The target is a SprT-like domain-containing protein from Alphaproteobacteria, possibly a single domain of it. Its binding site combines an exposed strand edge, the adjoining loops and a helical surface bearing histidines and tryptophans.

Target sequence: MTPAKLVASLPESIRVGPHSIAIHAMDSRQAAEGRCYGFFSSIENRISIDGDMATLSRVCDTFLHEVTHAIWWAYGIEVGDCEERVVSIMGTAWTQVYRDNPWLLDWLKKALK

Starting 74-residue minibinder: MIDVFPKDRNPELVLEAIERLFRKYAAEARRLSFTVPVESEELARRLERFVAQYPGWRLLVESAGGEMYFTIYR

Here is the predicted structure of the unmutated complex.
Amino acid sequence: MTPAKLVASLPESIRVGPHSIAIHAMDSRQAAEGRCYGFFSSIENRISIDGDMATLSRVCDTFLHEVTHAIWWAYGIEVGDCEERVVSIMGTAWTQVYRDNPWLLDWLKKALK
Amino acid sequence: MIDVFPKDRNPELVLEAIERLFRKYAAEARRLSFTVPVESEELARRLERFVAQYPGWRLLVESAGGEMYFTIYR
Repeated sequence: MTPAKLVASLPESIRVGPHSIAIHAMDSRQAAEGRCYGFFSSIENRISIDGDMATLSRVCDTFLHEVTHAIWWAYGIEVGDCEERVVSIMGTAWTQVYRDNPWLLDWLKKALK
Repeated sequence: MIDVFPKDRNPELVLEAIERLFRKYAAEARRLSFTVPVESEELARRLERFVAQYPGWRLLVESAGGEMYFTIYR
């Protein structure tokens, strides 16, 4: 499993709460222009991931990072919320994300080899 | 909401990218976040001055482990 193959194995979308968020692998031009590992936009309803990262760990870290931001947005976590509110919502949200996206556990097994 | 995880370690390039993204999305987004792989007090000060030009917008800055975390929000 290579990092590029791991990114390519992501499905077209991920369900986060009521939203079906598009997943886009950035090609060489898009990744060079963006100069970023990952990008989440609630405006474009999209998570974009650099398709040419150096390691499986960077791919996994980056994807989960962007999904976590999508959860914050979709479940209404605000700047300044207390720790217990954030933790409670995150527990609920990740449970639902795993239930709504059965492919995700298999994908993580590949990413963590 | 907009989140960007930049690759750049040059504070000048990071600042320029954040300013560009803010101007692009500020009309539609209520929150932009950035995880930056460099600690720079000068970057934080310059970003504070930049955000201060936009009424209603605030900046939260945190640092840990050689990284900085910026949240620009209203």

The binder's first strand pairs with the target's strand around Tyr37 to Phe40. All structures and outcomes here are computed, and none comes from an experiment. Each candidate carries one or more binder mutations and is compared with the parent, the best design so far.

## Candidate 1: Ala17Val

Ala17, in the binder's first helix, makes no steady target contact. What does Ala17Val do?

Prediction: The modelled interface deteriorates, and the parent stays. Valine reaches target Arg35, but its branched side chain is less suited to a helix, which may outweigh that contact.

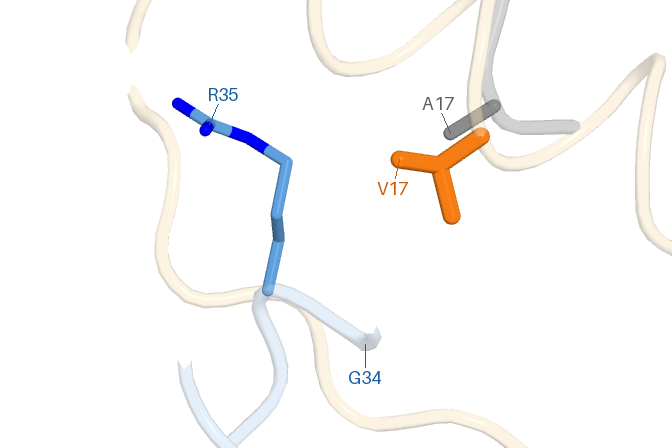
Ala17Val near target Gly34 and Arg35, with the old side chain gray, the new one orange and target residues blue. Each close-up shows one of several predicted models, with close polar atoms joined by dashes; a bond that most other predictions lack is treated as absent in the text.

## Candidate 2: Phe5Tyr

Phe5, on the first strand, forms backbone hydrogen bonds with target Tyr37 and Gly38 and packs against both, plus Thr62 and His65. How does Phe5Tyr fare?

Prediction: The mutation is predicted to be neutral and is not kept. Tyrosine makes the same contacts, so its hydroxyl apparently adds little.

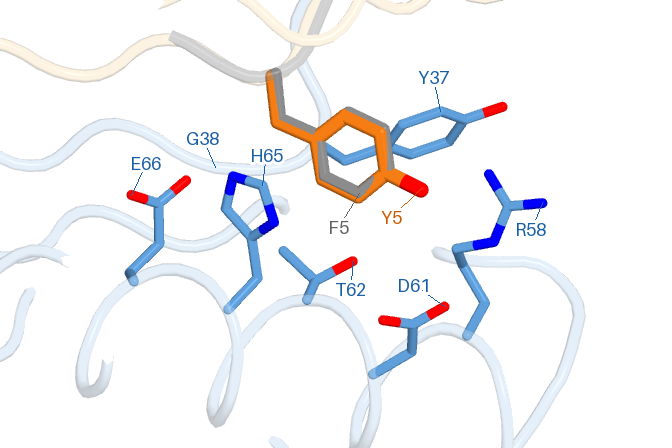
Phe5Tyr with target Tyr37, Gly38, Thr62 and His65.

## Candidate 3: Leu21Val

Leu21, in the first helix, has no lasting contact with the target. Does Leu21Val matter?

Prediction: The modelled interface improves, making this the new parent. Valine has no steady target contact either, so the contacts offer no explanation; packing within the binder may be involved.

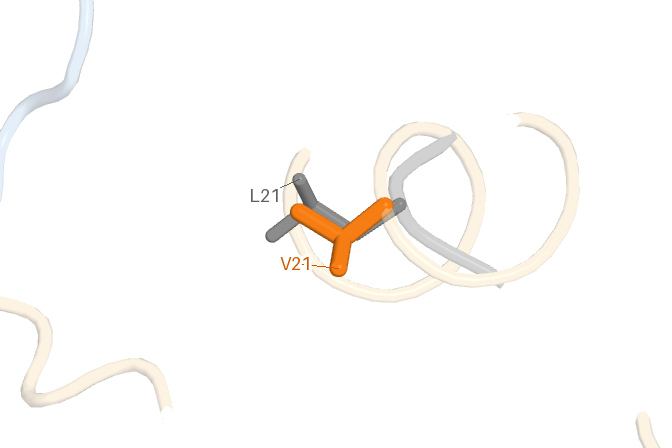
Leu21Val, with no target residue close enough to draw.

## Candidate 4: Val4Asn

Val4, on the first strand, rests against target Cys36 and Phe39. What follows from Val4Asn?

Prediction: The change is predicted to be deleterious, so valine stays. Asparagine touches Phe39 but not Cys36, though that loss alone need not be the cause.

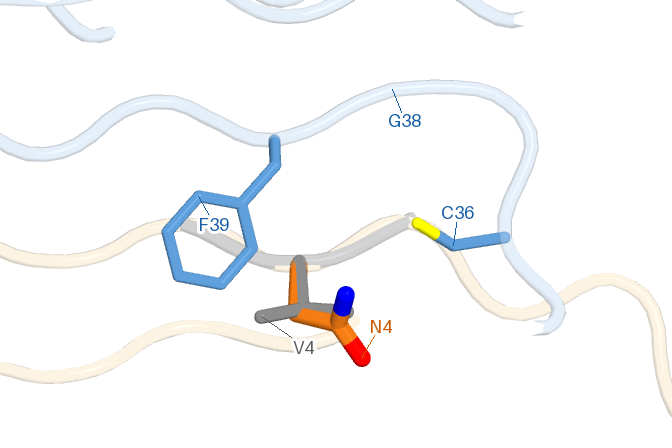
Val4Asn with target Cys36, Gly38 and Phe39.

## Candidate 5: Met1Leu

The terminal Met1 lies against target Phe40, His69 and Trp73, while its backbone hydrogen-bonds to Ser42. What is the effect of Met1Leu?

Prediction: The modelled interface deteriorates, and methionine is retained. Leucine has the same partners, so the cause is unclear. A flexible, unbranched chain may fit better among these rings.

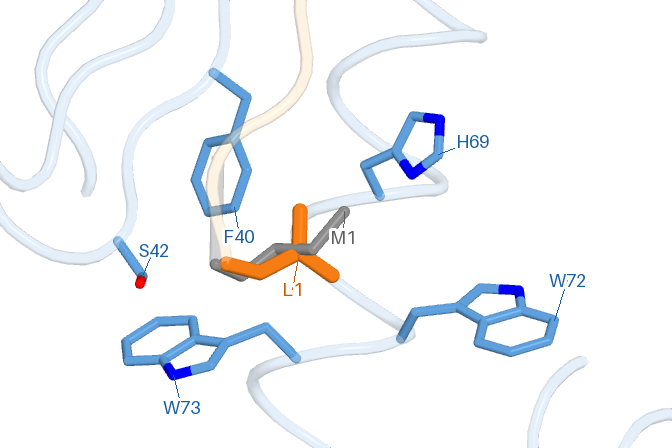
Met1Leu with target Phe40, Ser42, His69 and Trp73.

## Candidate 6: Lys7Arg

Lys7, in a loop, forms a backbone hydrogen bond with target Arg35, packs against Arg35, Cys36, Tyr37 and Asp50, and makes a salt bridge with Asp50. How does Lys7Arg compare?

Prediction: Arginine is predicted to be deleterious and is dropped. The backbone bond and salt bridge survive, but packing against Cys36 and Asp50 goes, suggesting a poorer fit in this parent.

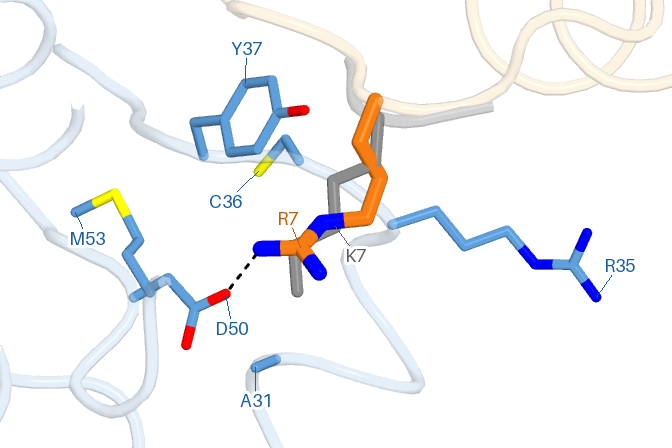
Lys7Arg with target Arg35, Cys36, Tyr37 and Asp50.

## Candidate 7: Asp3Glu, Glu28Arg, Tyr73Lys

Asp3, on the first strand, pairs with the backbone of target Phe40 and hydrogen-bonds to His65 and His69, close to the like-charged Glu66. The binder's loop residue Glu28 touches target Ile43, and its fourth-strand Tyr73 touches target Val79. What do Asp3Glu, Glu28Arg and Tyr73Lys do together?

Prediction: The modelled interface deteriorates sharply, and none is kept. Glu3 loses the histidine hydrogen bonds, Lys73 leaves Val79, and Arg28 still touches Ile43. Binder Arg30 also loses a salt bridge with target Glu78. Glutamate may be too long for the histidines, but no single mutation can be blamed.

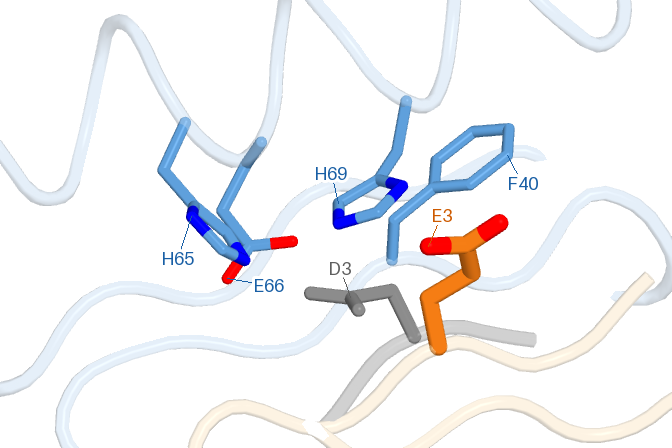
Asp3Glu with target Phe40, His65, Glu66 and His69.

## Candidate 8: Phe5Ile

Phe5 sits between target Tyr37 and Gly38 on one side and Thr62 and His65 on the other. What happens with Phe5Ile?

Prediction: Isoleucine is predicted to be beneficial and enters the parent. It keeps the backbone bonds and all the packing except that with Thr62. A smaller aliphatic group may settle between strand and helix more easily than a ring.

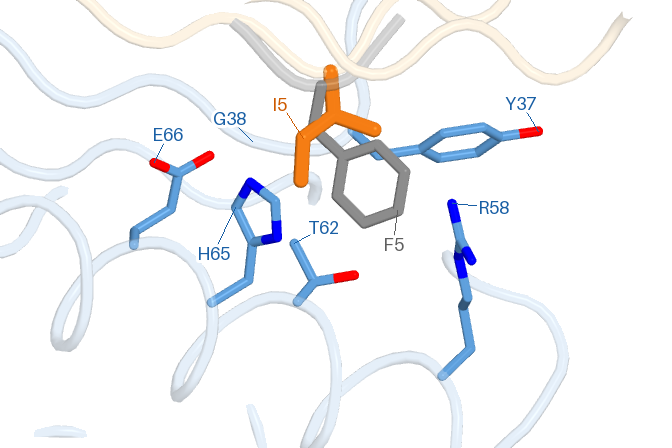
Phe5Ile with target Tyr37, Gly38, Thr62 and His65.

## Candidate 9: Pro6Ile, Arg31Glu, Ser33Thr

Pro6, on the first strand, only grazes target Arg35, Cys36 and Tyr37. On the second strand, Arg31 hydrogen-bonds to the backbone of target Ile77 and forms a salt bridge with Glu78, while binder Ser33 brushes target His69. How do Pro6Ile, Arg31Glu and Ser33Thr fare together?

Prediction: The modelled interface improves, and all three are carried forward. Ile6 remains peripheral, Glu31 switches to hydrogen bonding with target Trp72 and touching Val79, and Thr33 packs against His69. Binder Met1 gains target Trp72 and Ile5 gains Thr62 and Glu66, while Lys7 loses its packing against Asp50. Closer seating on the helical surface or a more regular strand without proline could explain the gain, but the contributions cannot be separated.

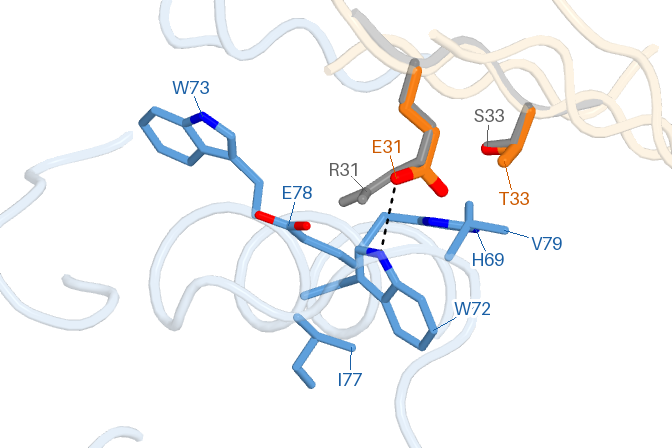
Arg31Glu and Ser33Thr with target His69, Trp72, Ile77, Glu78 and Val79.

## Candidate 10: Tyr25Phe

Tyr25, in the first helix, lies against target Phe39, Ile43 and Glu44 and hydrogen-bonds to Glu44. What does Tyr25Phe change?

Prediction: The modelled interface holds steady, and tyrosine stays. The ring keeps its packing, and binder Lys24 gains a salt bridge with Glu44. The lost hydrogen bond seems dispensable or compensated.

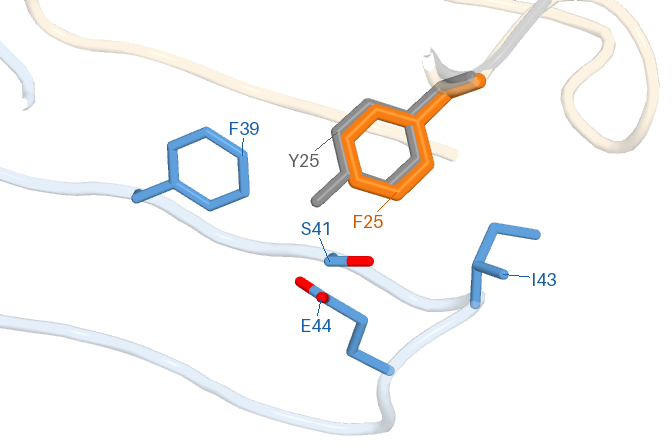
Tyr25Phe with target Phe39, Ile43 and Glu44.

## Candidate 11: Lys7Arg

Lys7 now packs against target Arg35, Cys36 and Tyr37, with its backbone bond and Asp50 salt bridge intact. How does Lys7Arg behave in this parent?

Prediction: This time it is predicted to be neutral, and lysine remains. Arginine reproduces every contact, including Cys36, which suggests that its effect depends on the surrounding design.

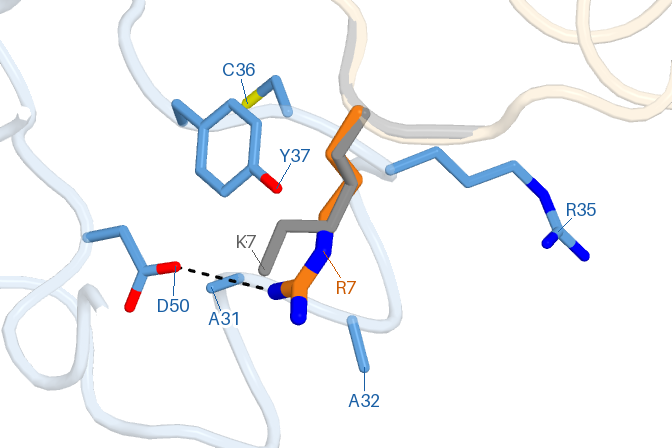
Lys7Arg with target Arg35, Cys36, Tyr37 and Asp50.

## Candidate 12: Ile5Leu

Ile5 contacts target Tyr37, Gly38, Thr62, His65 and Glu66. Does Ile5Leu make a difference?

Prediction: The modelled interface is essentially unchanged, as is the parent. Leucine keeps the backbone bonds but no longer packs against Tyr37 or Glu66. Aliphatic character and size appear to matter more than branching.

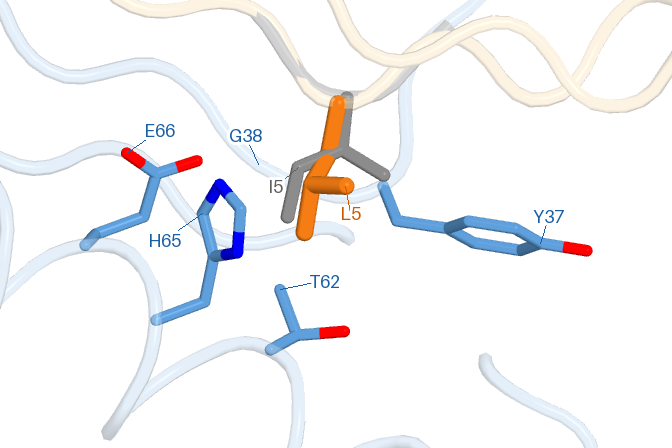
Ile5Leu with target Tyr37, Gly38, Thr62, His65 and Glu66.

## Candidate 13: Asp3Arg

Asp3 hydrogen-bonds to target His65 and His69 and now also presses against the acidic Glu66. What comes of reversing its charge with Asp3Arg?

Prediction: The mutation is predicted to be strongly deleterious and is discarded. Arginine loses the histidine bonds without forming a salt bridge to Glu66, and binder Met1 loses target Phe40, His69 and Trp72. Despite new contacts elsewhere, the long side chain probably disrupts this corner of the site.

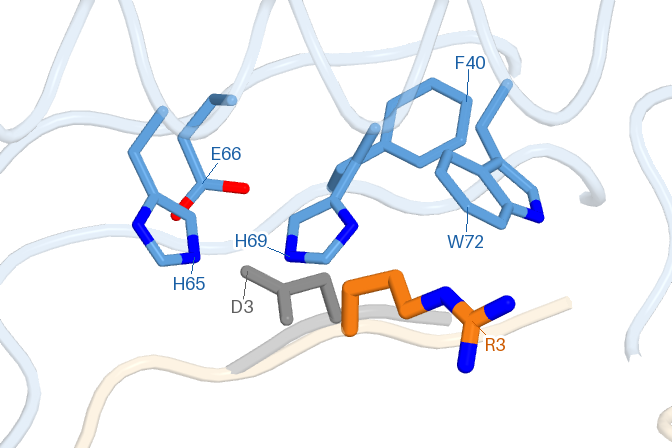
Asp3Arg with target Phe40, His65, Glu66, His69 and Trp72.

## Candidate 14: Asp3His, Val4Ile, Lys7Ala

Asp3 bonds to the target histidines, Val4 touches target Cys36 and Phe39, and Lys7 pairs with target Asp50. What results from combining Asp3His, Val4Ile and Lys7Ala?

Prediction: The modelled interface deteriorates greatly, so the parent stands. His3 hydrogen-bonds to both histidines and Glu66, and Ile4 keeps valine's contacts. Ala7 loses the salt bridge and packing against target Arg35, while binder Glu31 and Thr33 lose their hold on target Trp72, Val79 and His69. Lost charge pairing or added bulk at position 3 could be responsible, but neither is isolated.

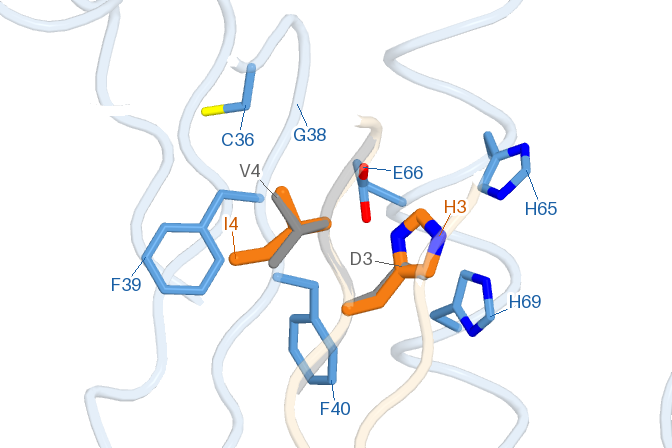
Asp3His and Val4Ile with target Cys36, Phe39, His65, Glu66 and His69.

## Candidate 15: Lys24Tyr

Lys24, in the first helix, makes only glancing contact with target Glu44. What does Lys24Tyr do?

Prediction: It is predicted to be neutral and is not adopted. Tyrosine stays just as marginal, probably too far from the target to matter.

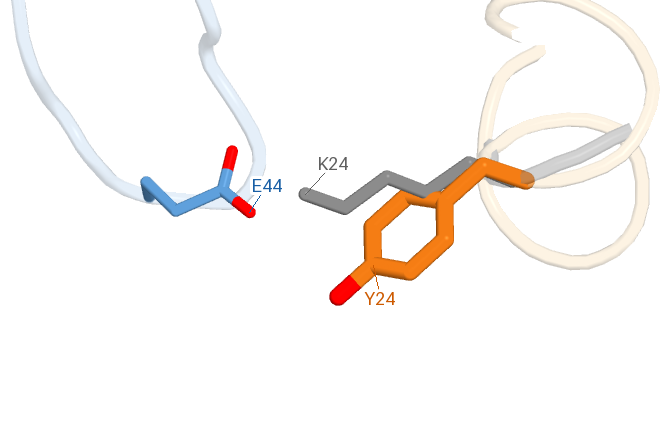
Lys24Tyr near target Glu44.

## Candidate 16: Tyr25Leu

The ring of Tyr25 covers target Phe39, Ile43 and Glu44. How does Tyr25Leu compare?

Prediction: With leucine the modelled interface deteriorates, and tyrosine is kept. Leucine only skims Ile43, although binder Ile2 gains contact there. Since phenylalanine is tolerated, the reach of a large ring probably matters more than the hydroxyl.

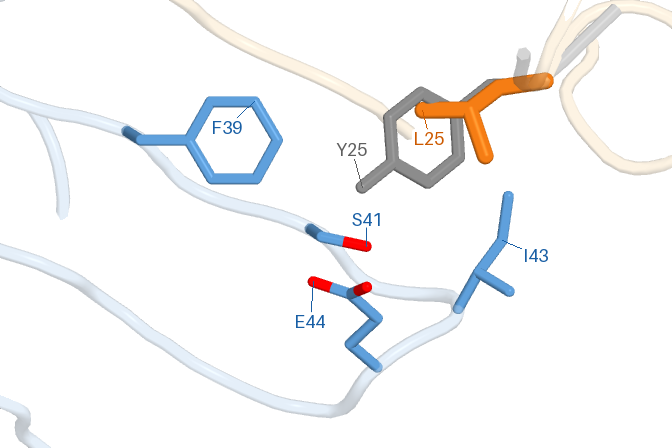
Tyr25Leu with target Phe39, Ile43 and Glu44.

## Candidate 17: Val4Asp

Val4 still packs against target Cys36 and Phe39. What is the effect of Val4Asp?

Prediction: The modelled interface is about the same, and valine stays. Aspartate loses Cys36, as asparagine does, so that loss cannot explain their different outcomes. New packing of binder Lys7 against target Asp50 and binder Val21 against target Phe39 may compensate, and the parent also differs.

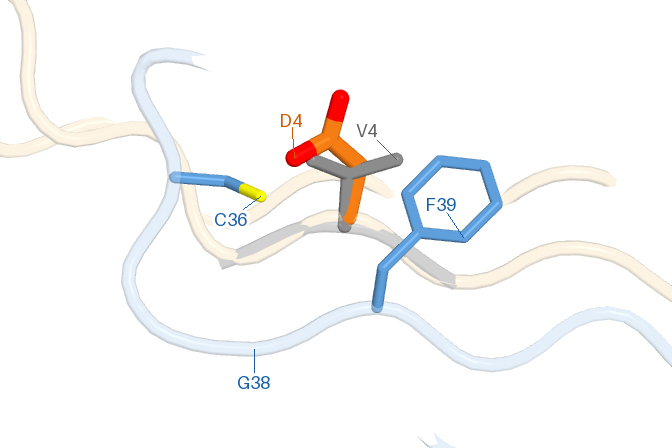
Val4Asp with target Cys36, Gly38 and Phe39.

## Candidate 18: Ile5Tyr, Lys7Val, Tyr25His

Ile5 sits between the target's strand and helix, Lys7 pairs with target Asp50, and Tyr25 covers target Phe39, Ile43 and Glu44. How do Ile5Tyr, Lys7Val and Tyr25His perform together?

Prediction: The combination is predicted to be deleterious and is set aside. Tyr5 gains hydrogen bonds to target Arg58 and Asp61 but stops packing against Gly38 and Glu66. Val7 lacks the salt bridge, His25 merely brushes Ile43, and binder Ile2 shifts from Phe39 to Ile43. The losses apparently outweigh the new bonds, with each mutation's share unknown.

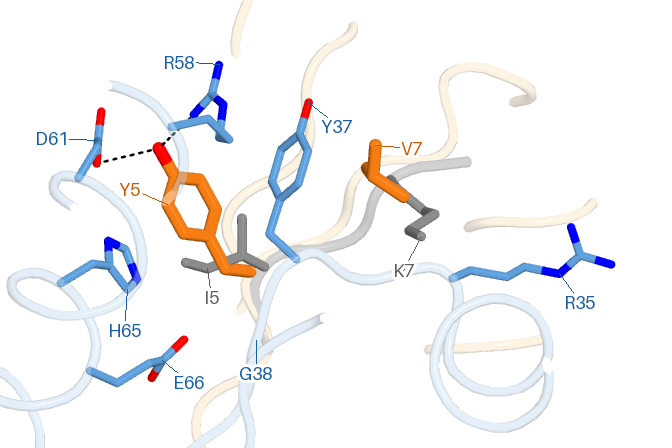
Ile5Tyr and Lys7Val with target Arg35, Tyr37, Arg58, Asp61 and His65.

## Candidate 19: Asp3Gly

Asp3 bonds to target His65 and His69 while lying against Glu66. What does removing its side chain through Asp3Gly do?

Prediction: The modelled interface deteriorates, and aspartate is retained. Glycine keeps only the backbone bond to target Phe40, and binder Ile5 stops packing against target Gly38. Binder Thr33 gains a hydrogen bond to His69 and Val21 reaches target Phe39, evidently too little to compensate. Aspartate's bonds seem worth the nearby like charge.

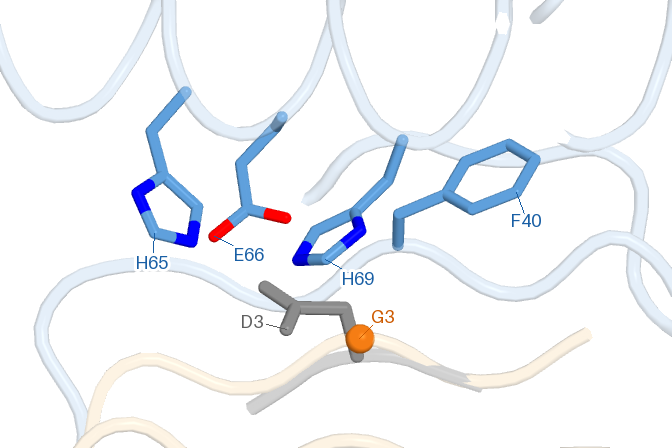
Asp3Gly with target Phe40, His65, Glu66 and His69.

## What the predictions favor

The best design is candidate 9, carrying Phe5Ile, Pro6Ile, Leu21Val, Arg31Glu and Ser33Thr. It is predicted to be far better than the start, with a confidently modelled interface.

Final sequence: MIDVIIKDRNPELVLEAIERVFRKYAAEARELTFTVPVESEELARRLERFVAQYPGWRLLVESAGGEMYFTIYR

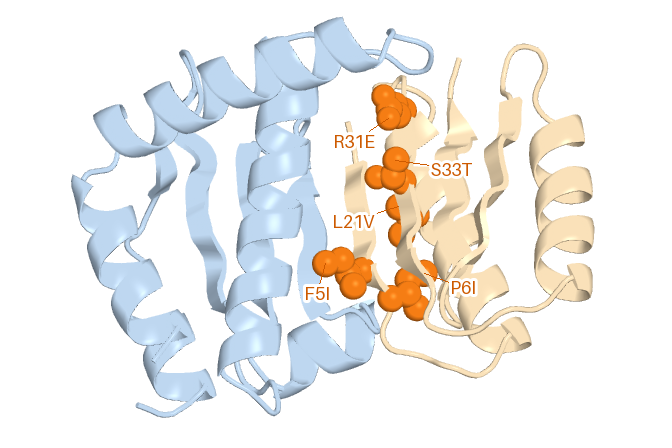
The final complex, with the target pale blue, the binder pale orange and the side chains that differ from the start as orange spheres.

The predictions favor a binder strand whose backbone pairs along the target from Arg35 to Ser42. On it, they favor methionine at position 1 among the target's rings, a short aspartate at position 3 for target His65 and His69, and isoleucine or leucine at position 5. Valine suits position 4, though aspartate is tolerated. Lysine at position 7 supplies a salt bridge to target Asp50, with arginine acceptable in only one of the parents tested.

Beyond that strand, the models prefer tyrosine or phenylalanine at binder position 25, over target Phe39, Ile43 and Glu44, and valine over leucine at position 21. Binder Ile6, Glu31 and Thr33 are supported only as a group.

The predictions argue against replacing binder Asp3, shrinking the ring at position 25, or introducing Leu1, Asn4 or Val17. Removing the charge at position 7 also looks risky, although it is tested only alongside other mutations.